# Tuning a minibinder against a DUF192 protein

The target is a DUF192 domain-containing protein from unclassified Candidatus Micrarchaeota, and the binder is a helical protein of 88 residues.

Target sequence: MAKILLNNKRIIAKDALIAKTFLQKMRGLMFRRKAVPIWFEFLWERRWAIHSFFVPFPFDAVFVDAEGRVVDAAERIMPFTMRITPKKSCKFLLELPAGSVGKFKIRKGDNISVLL

Starting design: QHSSEFLFKLFREAMYLFFKGIFSGGGGEEDEEIIERIIKLIERLIEHMPEEDRRHAREKLRRARERRDRDKLLIILYMVLMKVLLDE

Here is the predicted structure of the unmutated complex.
């Protein structure tokens, strides 16, 4: 479990899951009752598309580069969306409950920090 | 963009190997066979990627293979499969 900080100051998730194992990465939000914050590291920095198959609720996705900067965000991704592709290359993904991007005013260029 | 049938067969093989990789961690001869099939499927999927991605994927595969890291091999299979299937 980890804290996620916006601009090294504001906590935007207190108990985020860190997806490390294959099972954690493959599962993500699938087959959950509600969205939980999840931090995901991709294998290398690239435009990694994601999907929302078997995710029964809308959620927000924040795409982060290797330096911790927000490069894109997708708000209110609906269940069973085939493909969501970030506009720029990313190394990390932060999945959040729907509305989080608006609530915390997460914008391109913001810094995302993870505290274990 | 090859035939949908070809990609579907690769997807089915990957689903089988995800299942076997999760539930058959008992070691021995069968476990080694599953690991080799995972590696071979990753290699086939890599050939469907742009050249830049192939280099990165091959390096990740080489390291995971050297370390005999089955969890990492499954991560590589999953992410490479999704990249091939979802890129457009």
């Amino acid at each position: 479990m980890a804290k996620i900080l916006l601009n090294n100051k504001r906590i935007i998730a207190k108990d985020a899951l860190i997806a490390k194992t294959f099972l954690q990465k493959m599962r993500g939000l699938m087959f959950r009752r509600k969205a939980v914050p999840i931090w995901f590291e991709f294998l290398w920095e690239r435009r990694w598309a994601i999907h929302s198959f078997f995710v029964p609720f809308p959620f927000d996705a924040v795409f982060v580069d290797a330096e911790g900067r927000v490069v894109d965000a997708a708000e209110r991704i609906m269940p069973f969306t085939m493909r969501i592709t970030p506009k720029k290359s990313c190394k990390f993904l932060l999945e959040l409950p729907a509305g989080s991007v608006g609530k915390f005013k997460i914008r391109k260029g913001d810094n995302i920090s993870v505290l274990l | 963009q090859h035939s949908s049938e070809f990609l579907f067969k690769l997807f089915r093989e990957a689903m089988y190997l995800f299942f076997k990789g999760i539930f058959s961690g008992g070691g021995g001869e069968e476990d080694e066979e599953i690991i080799e099939r995972i590696i071979k499927l990753i290699e086939r999927l890599i050939e469907h990627m742009p050249e830049e991605d192939r280099r990165h994927a091959r390096e990740k595969l080489r390291r995971a293979r050297e370390r005999r890291d089955r969890d990492k091999l499954l991560i590589i299979l999953y992410m490479v499969l999704m990249k091939v299937l979802l890129d457009e």

The starting design sits across two patches. Its helices 1 and 4 surround target Phe22, on a short helix, while helices 3 and 4 meet the target loop from Phe42 to Ile50. Helix 4 also reaches target Arg83. All structures and outcomes here are computed, not measured, and real binding may differ.

Changes always name binder residues, and each variant is compared with the working design, the best one so far.

## 1. Tyr78Lys

Binder Tyr78, on helix 4, rests against target Phe22 and Met26. Against the target, Tyr78Lys makes for a much worse predicted binder. The model can no longer place the binder reliably. A flexible, charged side chain is probably a poor substitute for a ring between these nonpolar residues.

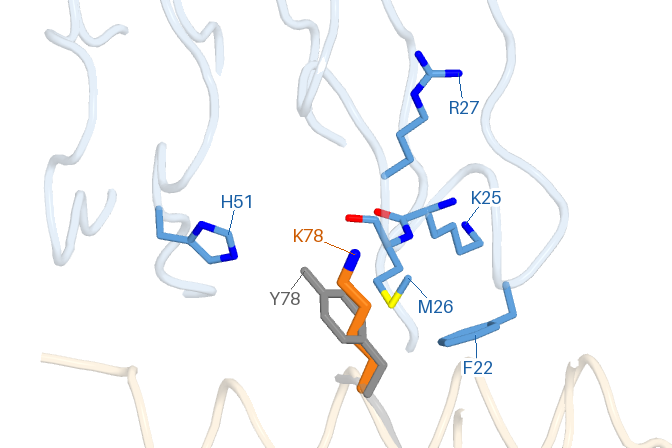
Tyr78Lys overlaid on the earlier pose near target Phe22 and Met26, with the old side chain gray, the new one orange and target residues blue. In every panel, a dashed line is a polar contact in that particular model; some don't hold up in repeat predictions, and the text doesn't count them.

## 2. Phe18Trp + Tyr78Arg + Leu86Ile

Binder Phe18, on helix 1, joins Tyr78 against target Phe22. Leu86, late in helix 4, lies on target Ala49 and Ile50, with a backbone hydrogen bond to Arg83. This variant is dropped, with far weaker predicted binding. Its placement is uncertain. A charge at 78 is again suspect, though the other changes may contribute.

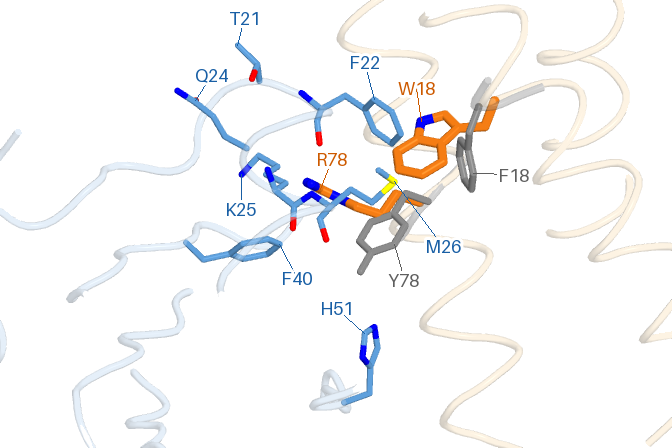
Tyr78Arg and Phe18Trp overlaid on the earlier pose near target Phe22 and Met26.

## 3. Asp53Ile + Met79Tyr + Leu86Glu

Binder Asp53, on helix 3, hydrogen-bonds to target Trp44 and forms a salt bridge with Arg46. Met79, on helix 4, nestles among target Phe40, Phe42, Leu43 and Trp48, and Leu86 covers Ala49 and Ile50. According to the prediction, this variant binds far worse than the working design. No dependable complex emerges. Removing a paired charge, adding bulk and putting a carboxylate on a nonpolar surface could each be costly.

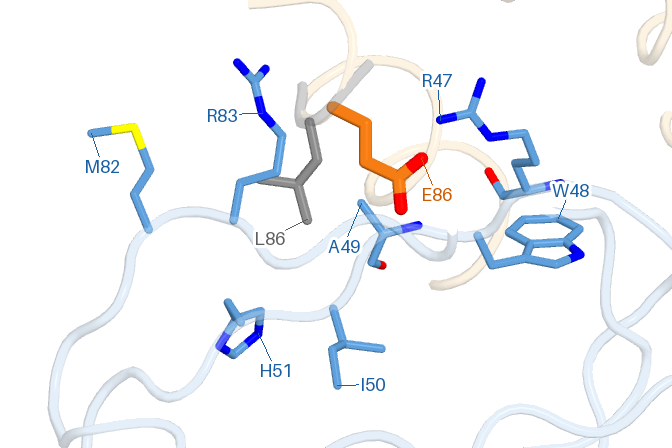
Leu86Glu overlaid on the earlier pose near target Ala49, Ile50 and Arg83.

## 4. Met49Tyr + Asp71Thr + Tyr78Val

Binder Met49, in a loop, touches target Trp44. Asp71, on helix 4, meets target Thr21 and hydrogen-bonds to the backbone of Phe22, which Tyr78 also contacts. The predicted effect is strongly affinity-reducing. The binding arrangement is unresolved, but shortening both 71 and 78 plausibly weakens the hold on Phe22.

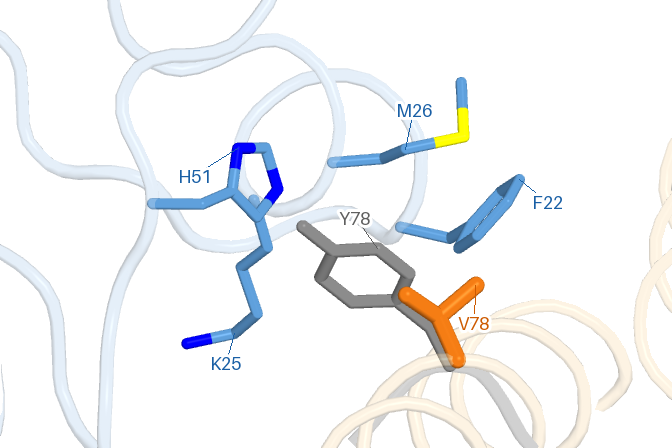
Tyr78Val overlaid on the earlier pose near target Phe22 and Met26.

## 5. Pro50Met + Asp53Glu + Ile75Val

Binder Pro50, in a loop, only grazes target Arg46, the partner of Asp53. Ile75, on helix 4, contacts target Thr21, Phe22 and Lys25. Together these changes make for a much poorer binder in the model. No trustworthy placement is found. Glutamate keeps the charge but may overshoot, and losing proline may loosen the loop; the causes cannot be separated.

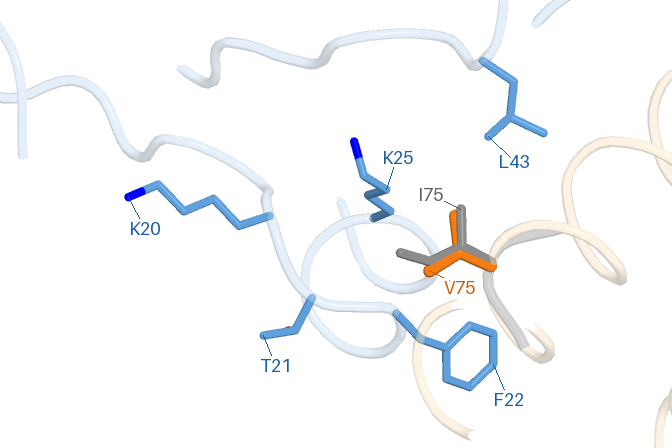
Ile75Val overlaid on the earlier pose near target Thr21, Phe22 and Lys25.

## 6. Ile22Gly + Ala57Leu + Met79His

Binder Ile22, on helix 1, leans on target Phe22 and Leu23. Ala57, on helix 3, faces target Trp44, and Met79 sits by Phe42, Leu43 and Trp48. The variant is dropped because it is expected to bind worse.

Gly22 hardly reaches its partners, while Leu57 still meets Trp44. His79 gains a hydrogen bond to the target's Leu43 backbone, but binder Glu52 and Asp53 lose contacts with target Arg46. Those losses and the missing isoleucine may outweigh the new bond.

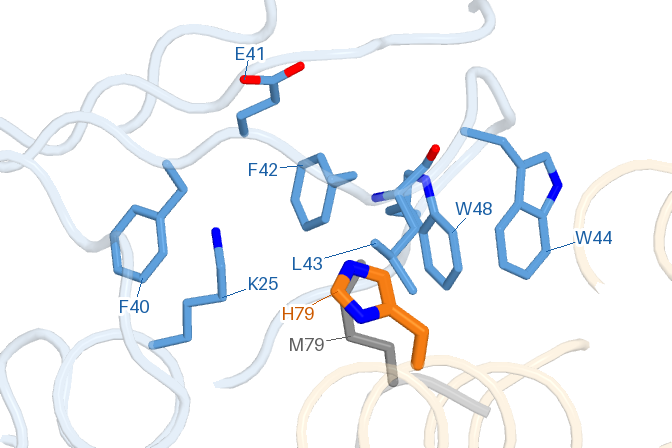
Met79His beside target Phe42, Leu43 and Trp48.

## 7. Ile75Met + Tyr78Ser + Asp87Tyr

Binder Ile75 and Tyr78 both contact target Phe22, while Asp87, at the end of helix 4, brushes target Arg47 and Arg83. The prediction puts binding far below that of the working design. The model cannot settle on a complex. As in every replacement of Tyr78 so far, the ring is gone, which seems a likely contributor.

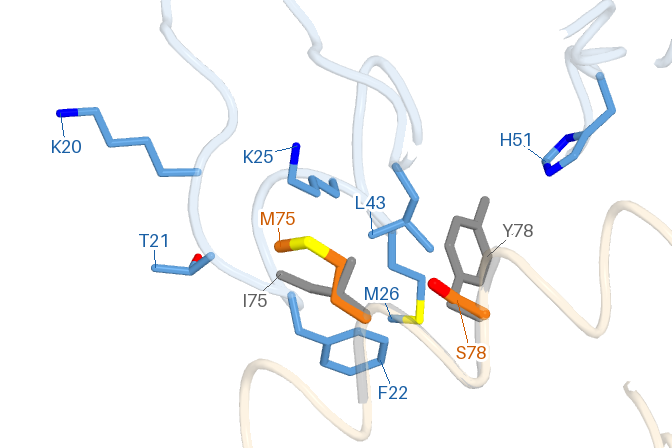
Tyr78Ser and Ile75Met overlaid on the earlier pose near target Phe22, Lys25 and Met26.

## 8. Phe6Ile

Binder Phe6, on helix 1, has no lasting contact with the target. The change is predicted to be affinity-enhancing, and Phe6Ile enters the working design. Ile6 also stays clear of the target, so contacts do not explain the gain. An effect on the binder's own packing is possible.

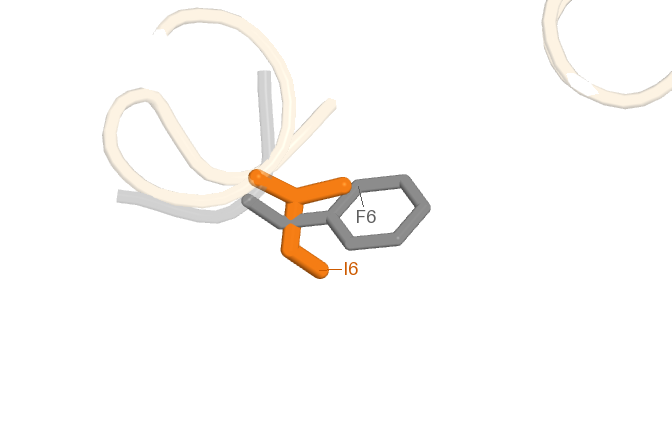
Phe6Ile, with no target residue near enough to draw.

## 9. Phe18Tyr + Leu86Met + Glu88Asp

In the working design, binder Phe18 touches target Phe22 and Met26, Leu86 covers Ala49 and Ile50, and the terminal Glu88 pairs with Arg83. Against the target, these changes make for a far weaker predicted binder. The docking becomes unreliable despite the conservative chemistry. Position 18 or 86 may demand a close fit, but neither is tested alone.

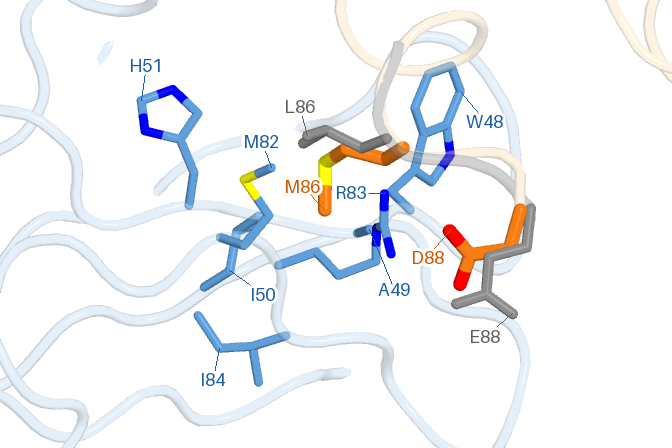
Leu86Met and Glu88Asp overlaid on the earlier pose near target Ala49, Ile50 and Arg83.

## 10. Leu74Asn + Met79Tyr + Met82Arg

All three sit on binder helix 4: Leu74 against target Phe22, Met79 by Phe42 and Trp48, and Met82 just within reach of His51. This variant is dropped, as modelled binding is much worse. There is no reliable structure to inspect. Tyrosine may again crowd position 79, and asparagine offers target Phe22 little nonpolar surface.

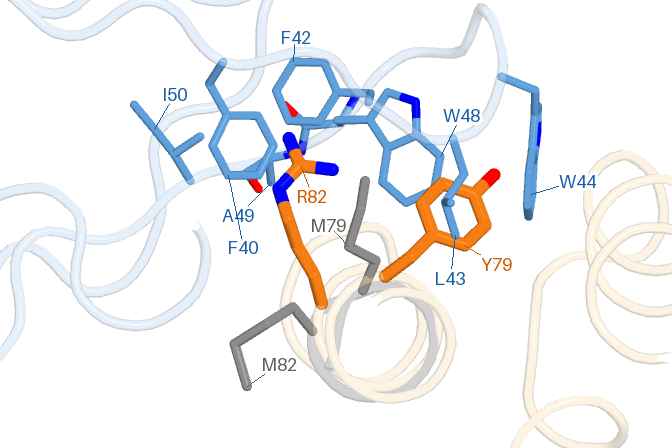
Met79Tyr and Met82Arg overlaid on the earlier pose near target Phe42, Trp48 and Ile50.

## 11. Lys60Glu + Met79Gln + Lys83Gln

Binder Lys60, on helix 3, hydrogen-bonds to the backbone of target Leu43, whose side chain Met79 touches. Lys83, on helix 4, contacts target Trp48 and the Arg47 backbone but lies near the like charge of Arg46. According to the prediction, this variant binds better than the working design, and all three changes are carried forward.

Glu60 rests on target Leu43, and Gln79 takes over the backbone bond while keeping contact with Phe42 and Trp48. Gln83 hydrogen-bonds to target Arg46 and the Ala49 backbone. Arg46 also trades its salt bridge with binder Glu52 for one with Asp87. Relief of charge repulsion and well-placed amides probably help, though no single change can claim the gain.

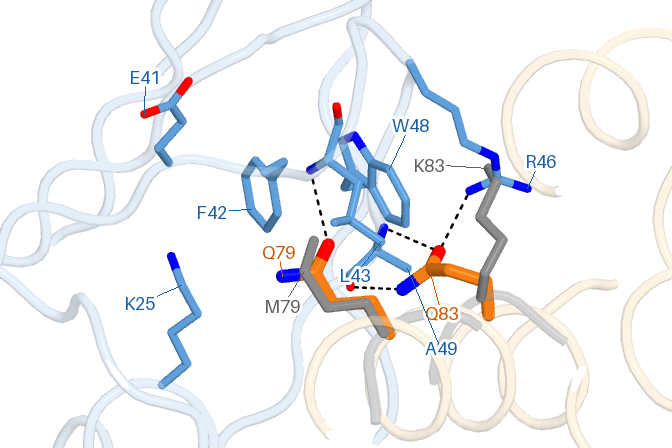
Met79Gln and Lys83Gln beside target Leu43, Arg46, Trp48 and Ala49.

## 12. Ile34Leu + Leu41Val + His48Gln

These residues lie on binder helix 2, and none holds a steady contact with the target. The computed effect is strongly affinity-reducing. The replacements make no steady contact either, yet binder Phe18 and Ile22 lose target Phe22, and Asp71 loses Thr21, despite new contacts with target His51 and Arg83. Helix 2 may support the helices that do the binding.

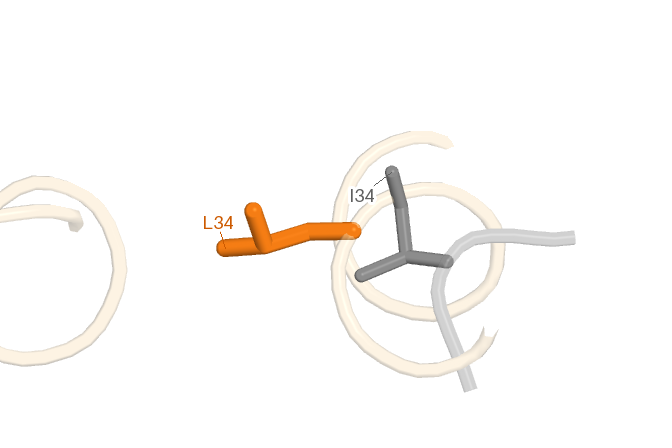
Ile34Leu, with no target residue within drawing range.

## 13. Ala57Met

Binder Ala57 lies against the ring of target Trp44. Ala57Met makes for a worse binder in the prediction. Met57 reaches target Leu43 as well, but binder Met49 loses Trp44, and Gln79 loses Trp48 and its bond to the Leu43 backbone. The larger side chain probably wedges the surfaces apart, which also fits the earlier leucine variant.

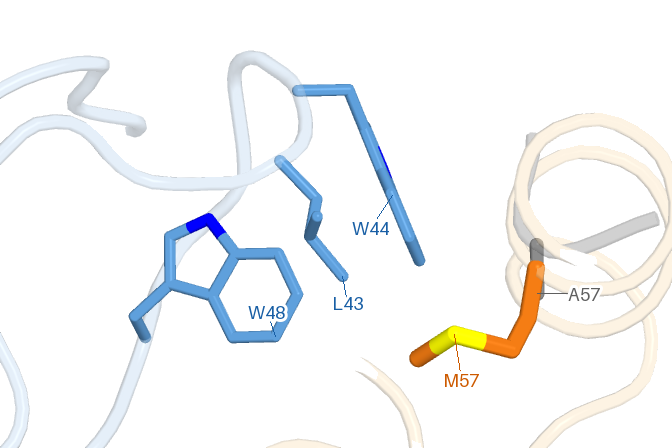
Ala57Met beside target Leu43, Trp44 and Trp48.

## 14. Phe18Met + Ile75Thr + Glu88Gln

Binder Phe18 contacts target Phe22, Ile75 spans Thr21, Phe22 and Lys25, and Glu88 now only skims Arg83. This variant is a keeper, predicted to bind better, and all three changes join the working design.

Met18 keeps the contact with target Phe22, Thr75 touches the target only lightly, and Gln88 has no steady partner. These sparser contacts do not explain the gain. Flexible methionine might suit position 18 better than a ring, but it is not tested alone.

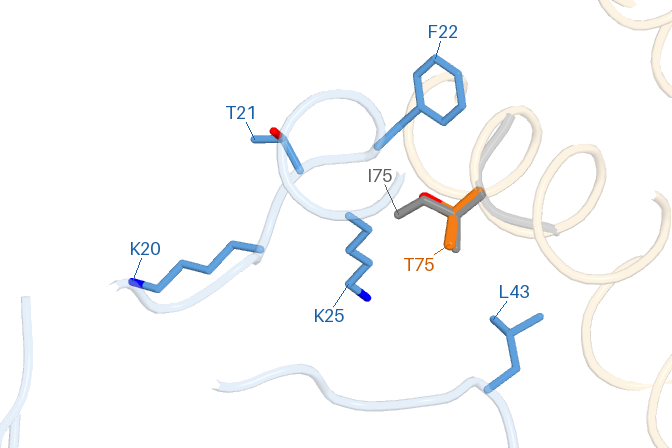
Ile75Thr beside target Thr21, Phe22, Lys25 and Leu43.

## 15. Leu85Ile

Binder Leu85, on helix 4, makes no persistent target contact. According to the prediction, Leu85Ile binds about as well as the working design, which keeps its leucine. Ile85 is likewise off the interface, where a similar nonpolar side chain apparently matters little.

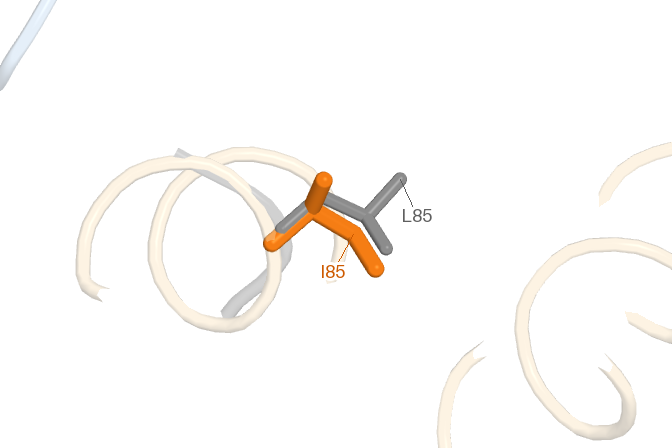
Leu85Ile, with no target residue close enough to show.

## 16. Ala57Leu + Tyr78Phe + Gln79Met

Binder Ala57 faces target Trp44, Tyr78 lies on Phe22 and Met26, and Gln79 bonds to the Leu43 backbone. The combination is predicted to be affinity-reducing and is not kept.

Phe78 preserves the tyrosine's contacts, and Leu57 still touches target Trp44. Met79 meets target Phe42 and Leu43, but its side chain cannot supply the hydrogen bond. Binder Met49 again loses Trp44, so crowding at 57 may add to the cost.

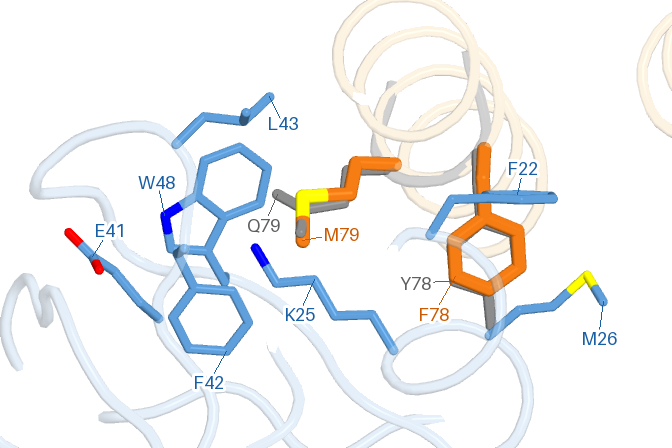
Gln79Met and Tyr78Phe beside target Phe22, Met26, Phe42 and Leu43.

## What the target wants

The best design is variant 14, carrying Phe6Ile + Phe18Met + Lys60Glu + Ile75Thr + Met79Gln + Lys83Gln + Glu88Gln. It is predicted to bind far better than the start, with a confidently modelled interface.

Final design: QHSSEILFKLFREAMYLMFKGIFSGGGGEEDEEIIERIIKLIERLIEHMPEEDRRHAREELRRARERRDRDKLLTILYQVLMQVLLDQ

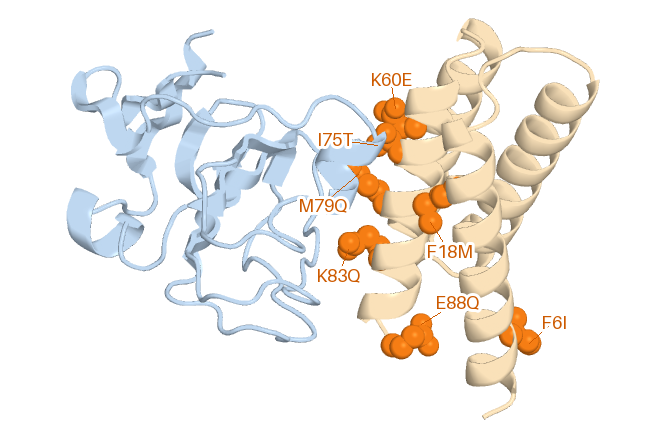
The final complex, with the target pale blue, the binder pale orange and side chains that differ from the start as orange spheres.

Around target Phe22, the predictions favor nonpolar binder residues: Met18, Ile22, Leu74 and an aromatic ring at 78, with Asp71 bonding to the target backbone. Along the target loop, they favor a small Ala57 against Trp44, Gln79 at the Leu43 backbone and Leu86 over Ala49 and Ile50. Near target Arg46, they favor neutral Gln83 and the acidic Asp53 and Asp87. Most of these preferences are inferred from contacts and combined changes.

The clearest things to avoid, judging by single changes in the model, are lysine at binder position 78 and methionine at 57. Combined changes also caution against other nonaromatic residues at 78, leucine at 57, tyrosine at 79, a positive charge at 83 and repacking helix 2, even though it lies off the interface.